Mutating a minibinder against a Halieaceae protein

The target was a pyridoxamine 5'-phosphate oxidase N-terminal domain-containing protein from Halieaceae.

Target sequence: MAFNESLAHLLEERRIATLTTFDTNDMPHVTAVWFLFQEGALYIATSGHTEKGRNLARDPRMALCIESREDGREAGLSASGRAELLTGEAATPLARQINGKYLTPAGMEHPVVGPAFAGMSDMVVKLTPQKWISWDMEAMGAELFTPDMSIGDYFYPTLK

Starting minibinder: SKEVDEITSTIMKKVKATGGLKDNKDHVEEKARNVVELGVKEGVLTAKQIIRLVLFLYIIFLI

Predicted structure:
Amino acid sequence: MAFNESLAHLLEERRIATLTTFDTNDMPHVTAVWFLFQEGALYIATSGHTEKGRNLARDPRMALCIESREDGREAGLSASGRAELLTGEAATPLARQINGKYLTPAGMEHPVVGPAFAGMSDMVVKLTPQKWISWDMEAMGAELFTPDMSIGDYFYPTLK
Amino acid sequence: SKEVDEITSTIMKKVKATGGLKDNKDHVEEKARNVVELGVKEGVLTAKQIIRLVLFLYIIFLI
């Protein structure tokens, strides 16, 4: 199933995504990650010795949530499916691409920052989504307020 | 070195307080120490900046 293409920008922007994997006893594990969307797949760089890496080696089920929390423009995408775990020469260029999405050229070339980020991962998680969930508050809630009513009169601002 | 040990120890105390350590503790400490060693060797970041960098890496990559 596809998602609404009006939300595709969320996949290109420098957002922090939320990753869900499953611990032992089917307990969810939920943490923040950097991600890259490319050619229909989502990519996350990590290590096989992390909790998320161990979880995915044991149980490849995963979900990734990417959202915007701008007032009146709350929107998001949730993708779920089964992980493919890439290592070695299949993973190295993707890990560099993920880092390059979020680090500037100066960051990539910095004698400490660059190597620090490059040294964090030994694998890349590839998700080809089997299911998408999407929401867009602008599309769903645009008629709630009129020119005579302000959203600030009825809602506390959310922290971004 | 003593400085590396002190900075790494500070990082590991902060990481322990997050509740994100389980079977990954030795791996997290290894990765943290590697960055601290590099940071101290290069001398272009303060101890505070090195700690901030490692804590960010922990959040994004190591849990």

All structures and outcomes described here came from computational predictions of the binding interface, and none was measured.

The first variant changed K to R at binder position 22 and F to R at position 61. Due to these mutations, the predicted interaction was severely undermined. K22 had rested against target E51, while F61, in helix 3, had nestled among target W34, A45, F117 and M120. No reliable binding mode emerged. Burying a charge in that nonpolar pocket was plausibly costly, but neither mutation was tested alone. The starting design remained the template, the best design so far, on which each new variant was built.

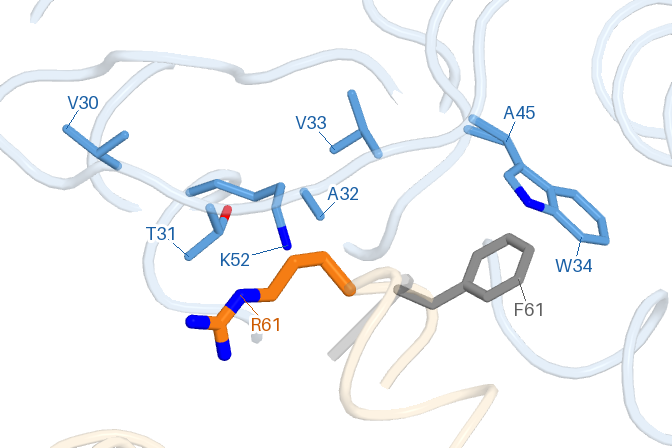
F to R at position 61, overlaid on the template's pose near target V30, T31, A32, V33, W34, A45 and K52, with the old side chain gray, the new one orange and target residues blue. Only one of the repeated predictions is pictured each time, with dashes for its possible hydrogen bonds; the text goes by what most predictions agree on, which may be fewer bonds.

With L to K at position 57, predicted engagement of the target waned sharply. L57 had touched target A116, F117 and M120, and the variant could not be placed with confidence. This greasy surface probably offered nothing to compensate a lysine for losing its surrounding water.

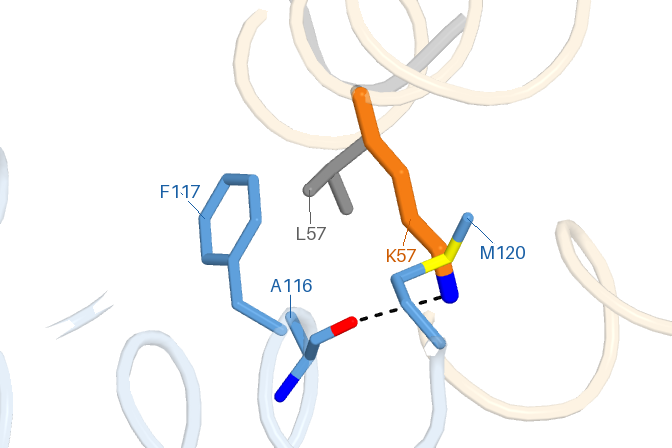
L to K at position 57, beside target A116, F117 and M120.

With L to R at position 57 and I to R at position 59, the modelled grip loosened. R57 still met target F117 and M120 and hydrogen-bonded to the A116 backbone, while position 59 only grazed the target before and after. Contacts shifted elsewhere, and binder I63 lost its backbone bond to target E51. Charge near nonpolar surface was again a suspect, though the two effects could not be separated.

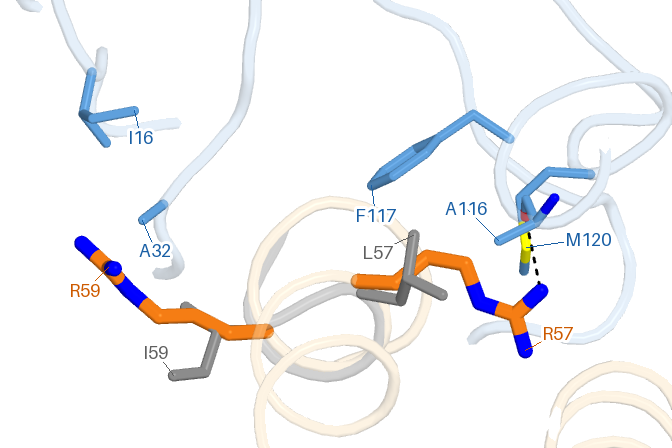
L to R at position 57 and I to R at position 59, with target I16, A32, A116, F117 and M120.

Comparing E to D at position 42 with the template gave the predicted advantage to the template. E42 had lain against target P111 and V112, but aspartate reached only V112. Binder L38, L45 and I60 also lost contacts. Since the charge was unchanged, the shorter side chain was the likely cause.

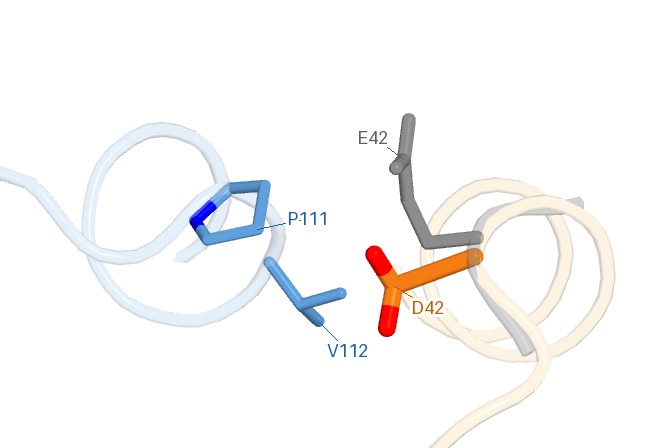
E to D at position 42, beside target P111 and V112.

For L to A at position 62, computed binding deteriorated greatly. L62 had leaned on target M120, and the variant found no dependable pose. Alanine's lone methyl group presumably covered too little of the methionine.

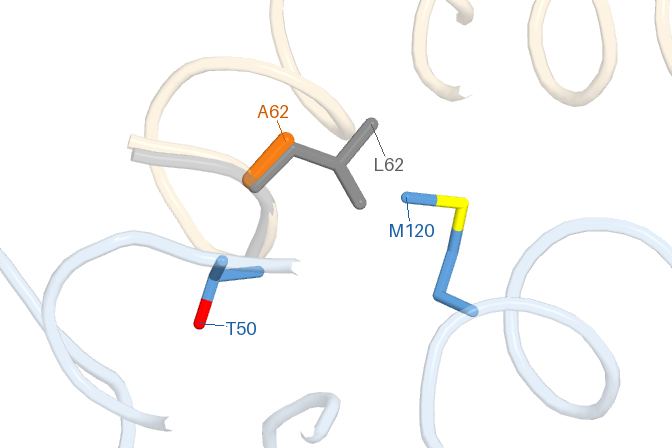
L to A at position 62, near target T50 and M120.

Checked in silico, K to Y at position 31 with I to Q at position 63 looked like a downgrade. Y31 stayed against target M120 but lacked lysine's hydrogen bond to the target G119 backbone, and binder H27 let go of target S47. Q63 gave up contact with target T31 and added a backbone bond to target K52. The lost polar contacts may have outweighed that gain.

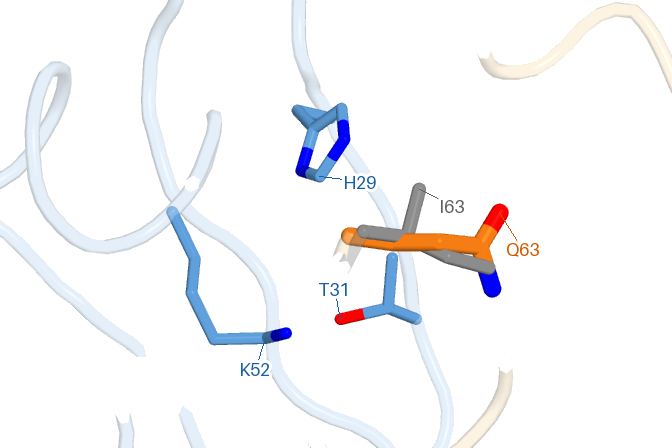
I to Q at position 63 in the double variant, with target H29, T31 and K52.

Due to H to S at position 27 and V to M at position 35, the predicted interaction was badly undermined. H27 had hydrogen-bonded to target S47 and touched H49, while V35 had sat against target A116. The variant had no trustworthy placement. Serine may have been too short, methionine too bulky, or both.

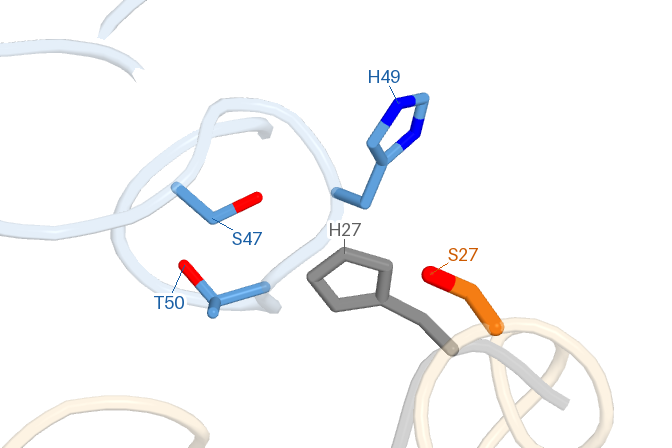
H to S at position 27, near target S47, H49 and T50.

With I to Q at position 63 alone, predicted engagement intensified. This terminal residue kept its contact with target T31, and its backbone hydrogen bonding moved from target E51 to K52. A polar side chain may have suited this polar edge better. The result also implicated Y31 in the earlier paired loss. This variant became the template.

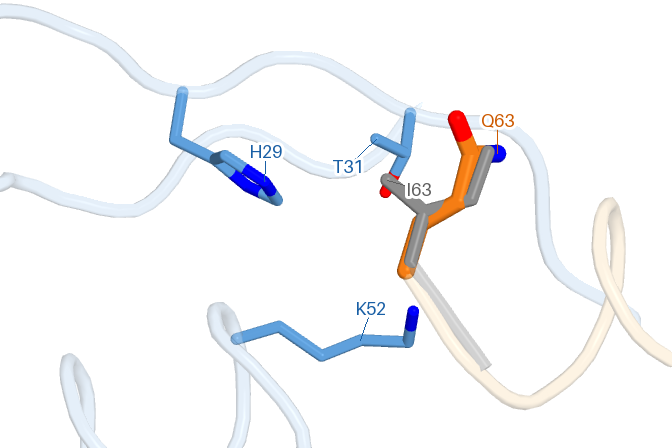
I to Q at position 63, with target H29, T31 and K52.

With L to I at position 38, the modelled grip neither tightened nor loosened. This helix 2 residue kept target V112 but lost P115, suggesting that the proline contact mattered little. The template retained L38.

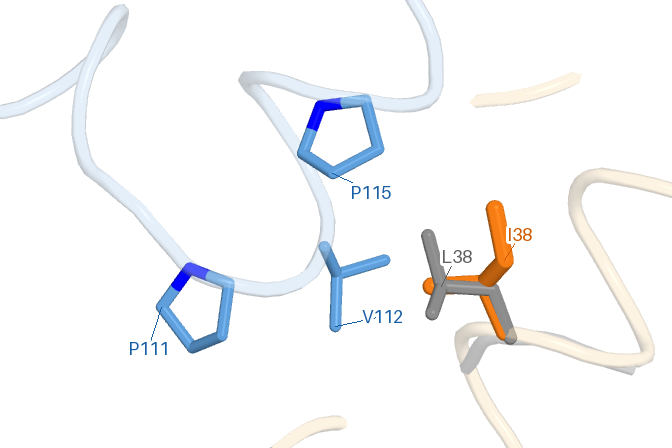
L to I at position 38, near target P111, V112 and P115.

Setting I to L at position 60 against the template gave the template the predicted advantage. I60 had fitted against target I16, V33 and W34. Leucine missed I16, while binder F61 lost target W34 and binder N24 lost target E51. Leucine branches farther from the backbone than isoleucine, so shape probably mattered beyond hydrophobicity.

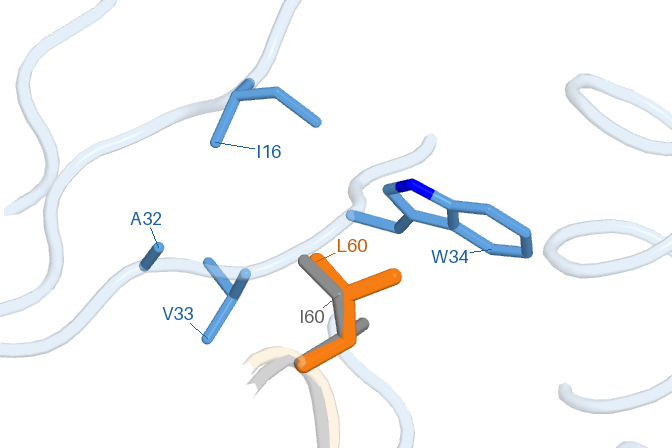
I to L at position 60, with target I16, A32, V33 and W34.

For S to K at position 9 with D to K at position 23, computed binding improved. Position 9, in helix 1, made no lasting target contact either way. In the binder's loop, D23 had held a negative charge close to target E51. K23 removed that repulsion, kept the backbone hydrogen bond to E51 and lay against target R54, while binder N24 gained target T50. The contacts pointed to position 23, although no variant isolated it. Both mutations entered the template.

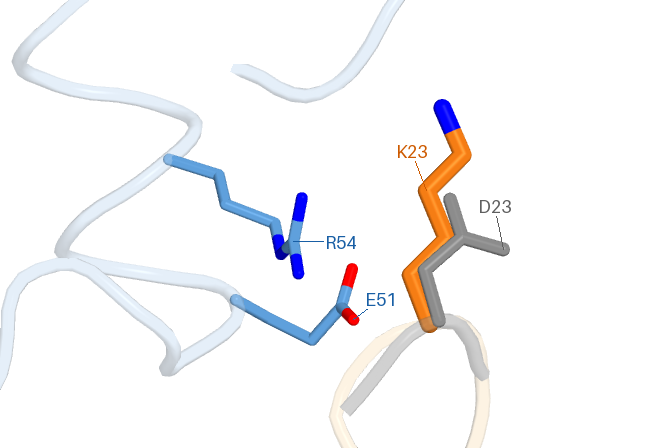
D to K at position 23, beside target E51 and R54.

Checked computationally, E to Q at position 42 looked like a wash. Glutamine, similar in length but neutral, preserved the contacts with target P111 and V112, so the negative charge seemed dispensable. E42 stayed.

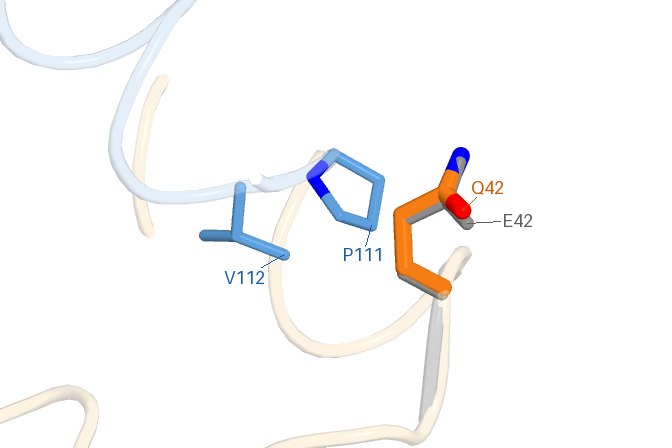
E to Q at position 42, beside target P111 and V112.

After E to R at position 42, the predicted interaction was essentially undisturbed. Arginine also reached target P111 and V112 despite its opposite charge. Together with the aspartate and glutamine results, this suggested that the position needed enough length to lay its methylene groups on the target. The template was unchanged.

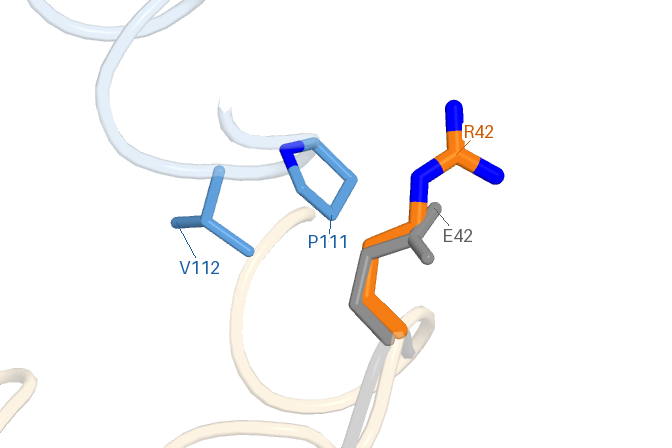
E to R at position 42, beside target P111 and V112.

With L to A at position 57, predicted engagement intensified. Alanine kept target F117 and M120 but gave up A116. Binder L53 now reached target V113 and A116, and binder L62 reached target T50, although Q63 lost its bond to the target K52 backbone. A small nonpolar residue perhaps let helix 3 settle more snugly, without the cost of burying lysine or arginine. A57 was carried forward.

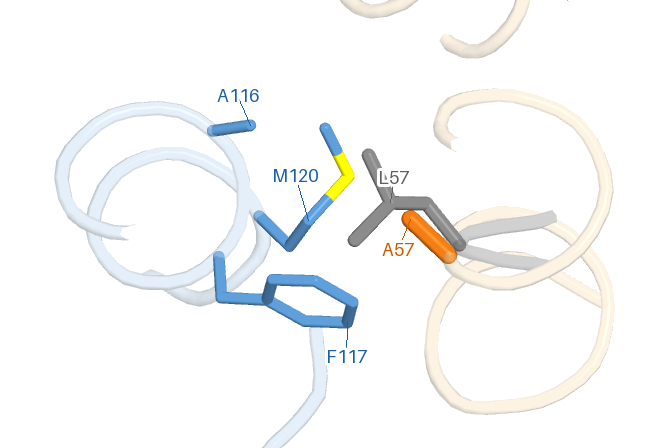
L to A at position 57, beside target A116, F117 and M120.

With K to R at position 22 and V to S at position 44, the modelled grip loosened greatly. R22 still touched target E51, but binder K23 lost target R54, and binder N24 no longer nestled against target T50 and E51. V44 had skimmed target H110, P111 and V112, whereas serine skimmed only H110. A disturbed loop around position 22 or lost nonpolar cover at position 44 could have been responsible. Both variants containing R22 fared very poorly, but each carried another mutation.

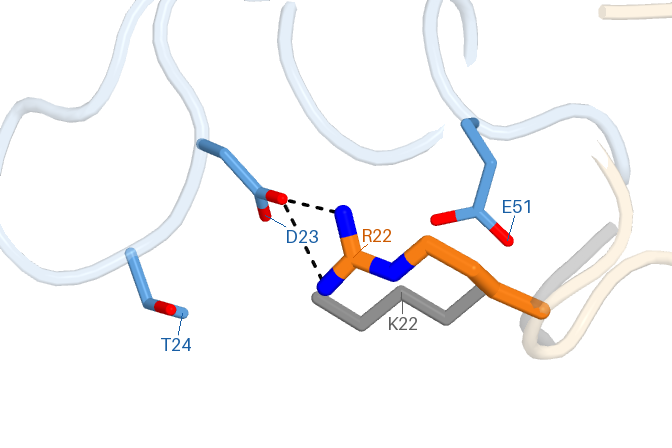
K to R at position 22, near target D23, T24 and E51.

Between L to I at position 53 and the template, the predicted advantage went to the template. L53 had spanned target V113, A116 and F117, whereas isoleucine met only F117. Branching next to the backbone probably limited its reach, and the return of binder Q63's backbone bond to target K52 did not compensate.

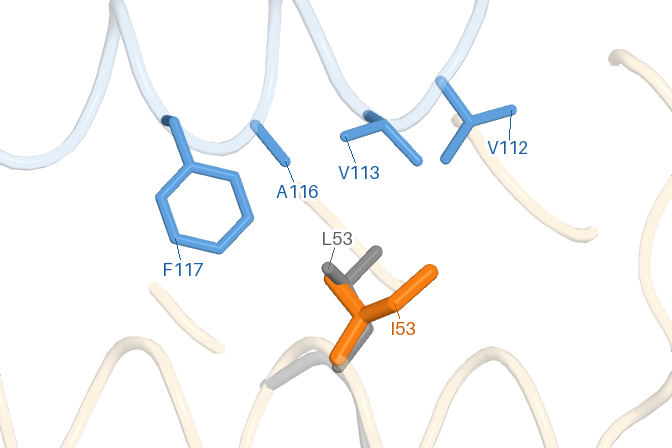
L to I at position 53, with target V112, V113, A116 and F117.

For I to L at position 60, now on the template carrying K9, K23 and A57, computed binding deteriorated again. This time leucine kept target I16, V33 and W34 and added A32, so the contacts did not explain the loss. Seeing it in both backgrounds nevertheless supported a preference for isoleucine's shape.

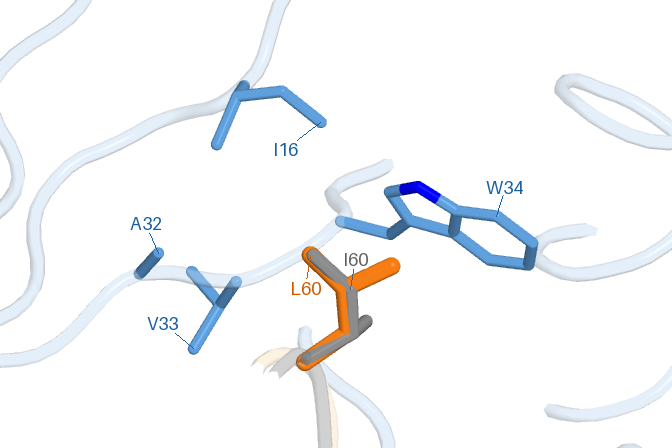
I to L at position 60 on the later template, with target I16, A32, V33 and W34.

The best design overall combined S to K at position 9, D to K at position 23, L to A at position 57 and I to Q at position 63. It was predicted to bind far better than the start, with a confidently modelled interface.

Final sequence: SKEVDEITKTIMKKVKATGGLKKNKDHVEEKARNVVELGVKEGVLTAKQIIRLVLFAYIIFLQ

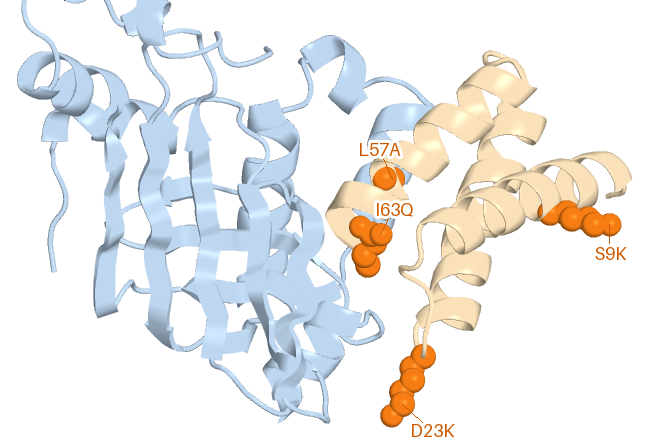
The whole final complex, with the target pale blue, the binder pale orange and side chains that differ from the start as orange spheres.

Against this target, the predictions favored a nonpolar face on binder helix 3. L53, F56, A57, I60, F61 and L62 covered the surface around target W34, F117 and M120. Size and shape mattered at individual positions: leucine over isoleucine at 53, the reverse at 60, alanine over leucine at 57, and the reverse at 62. Alongside that face, binder L38, E42 and L45 gathered around target V112, with isoleucine tolerated at 38 and long side chains of any charge at 42.

At the polar edge, the favored design kept binder H27 bonded to target S47 and binder K31 to the target G119 backbone, ended in glutamine, and placed lysine at 23 near target E51. Of these, only the glutamine was tested alone. The predictions argued against a long, positively charged residue at binder position 57 and a shortened side chain at 42 or 62. More tentatively, because the evidence came from paired mutations, they also disfavored an acid at 23, tyrosine at 31 and arginine at 22 or 61.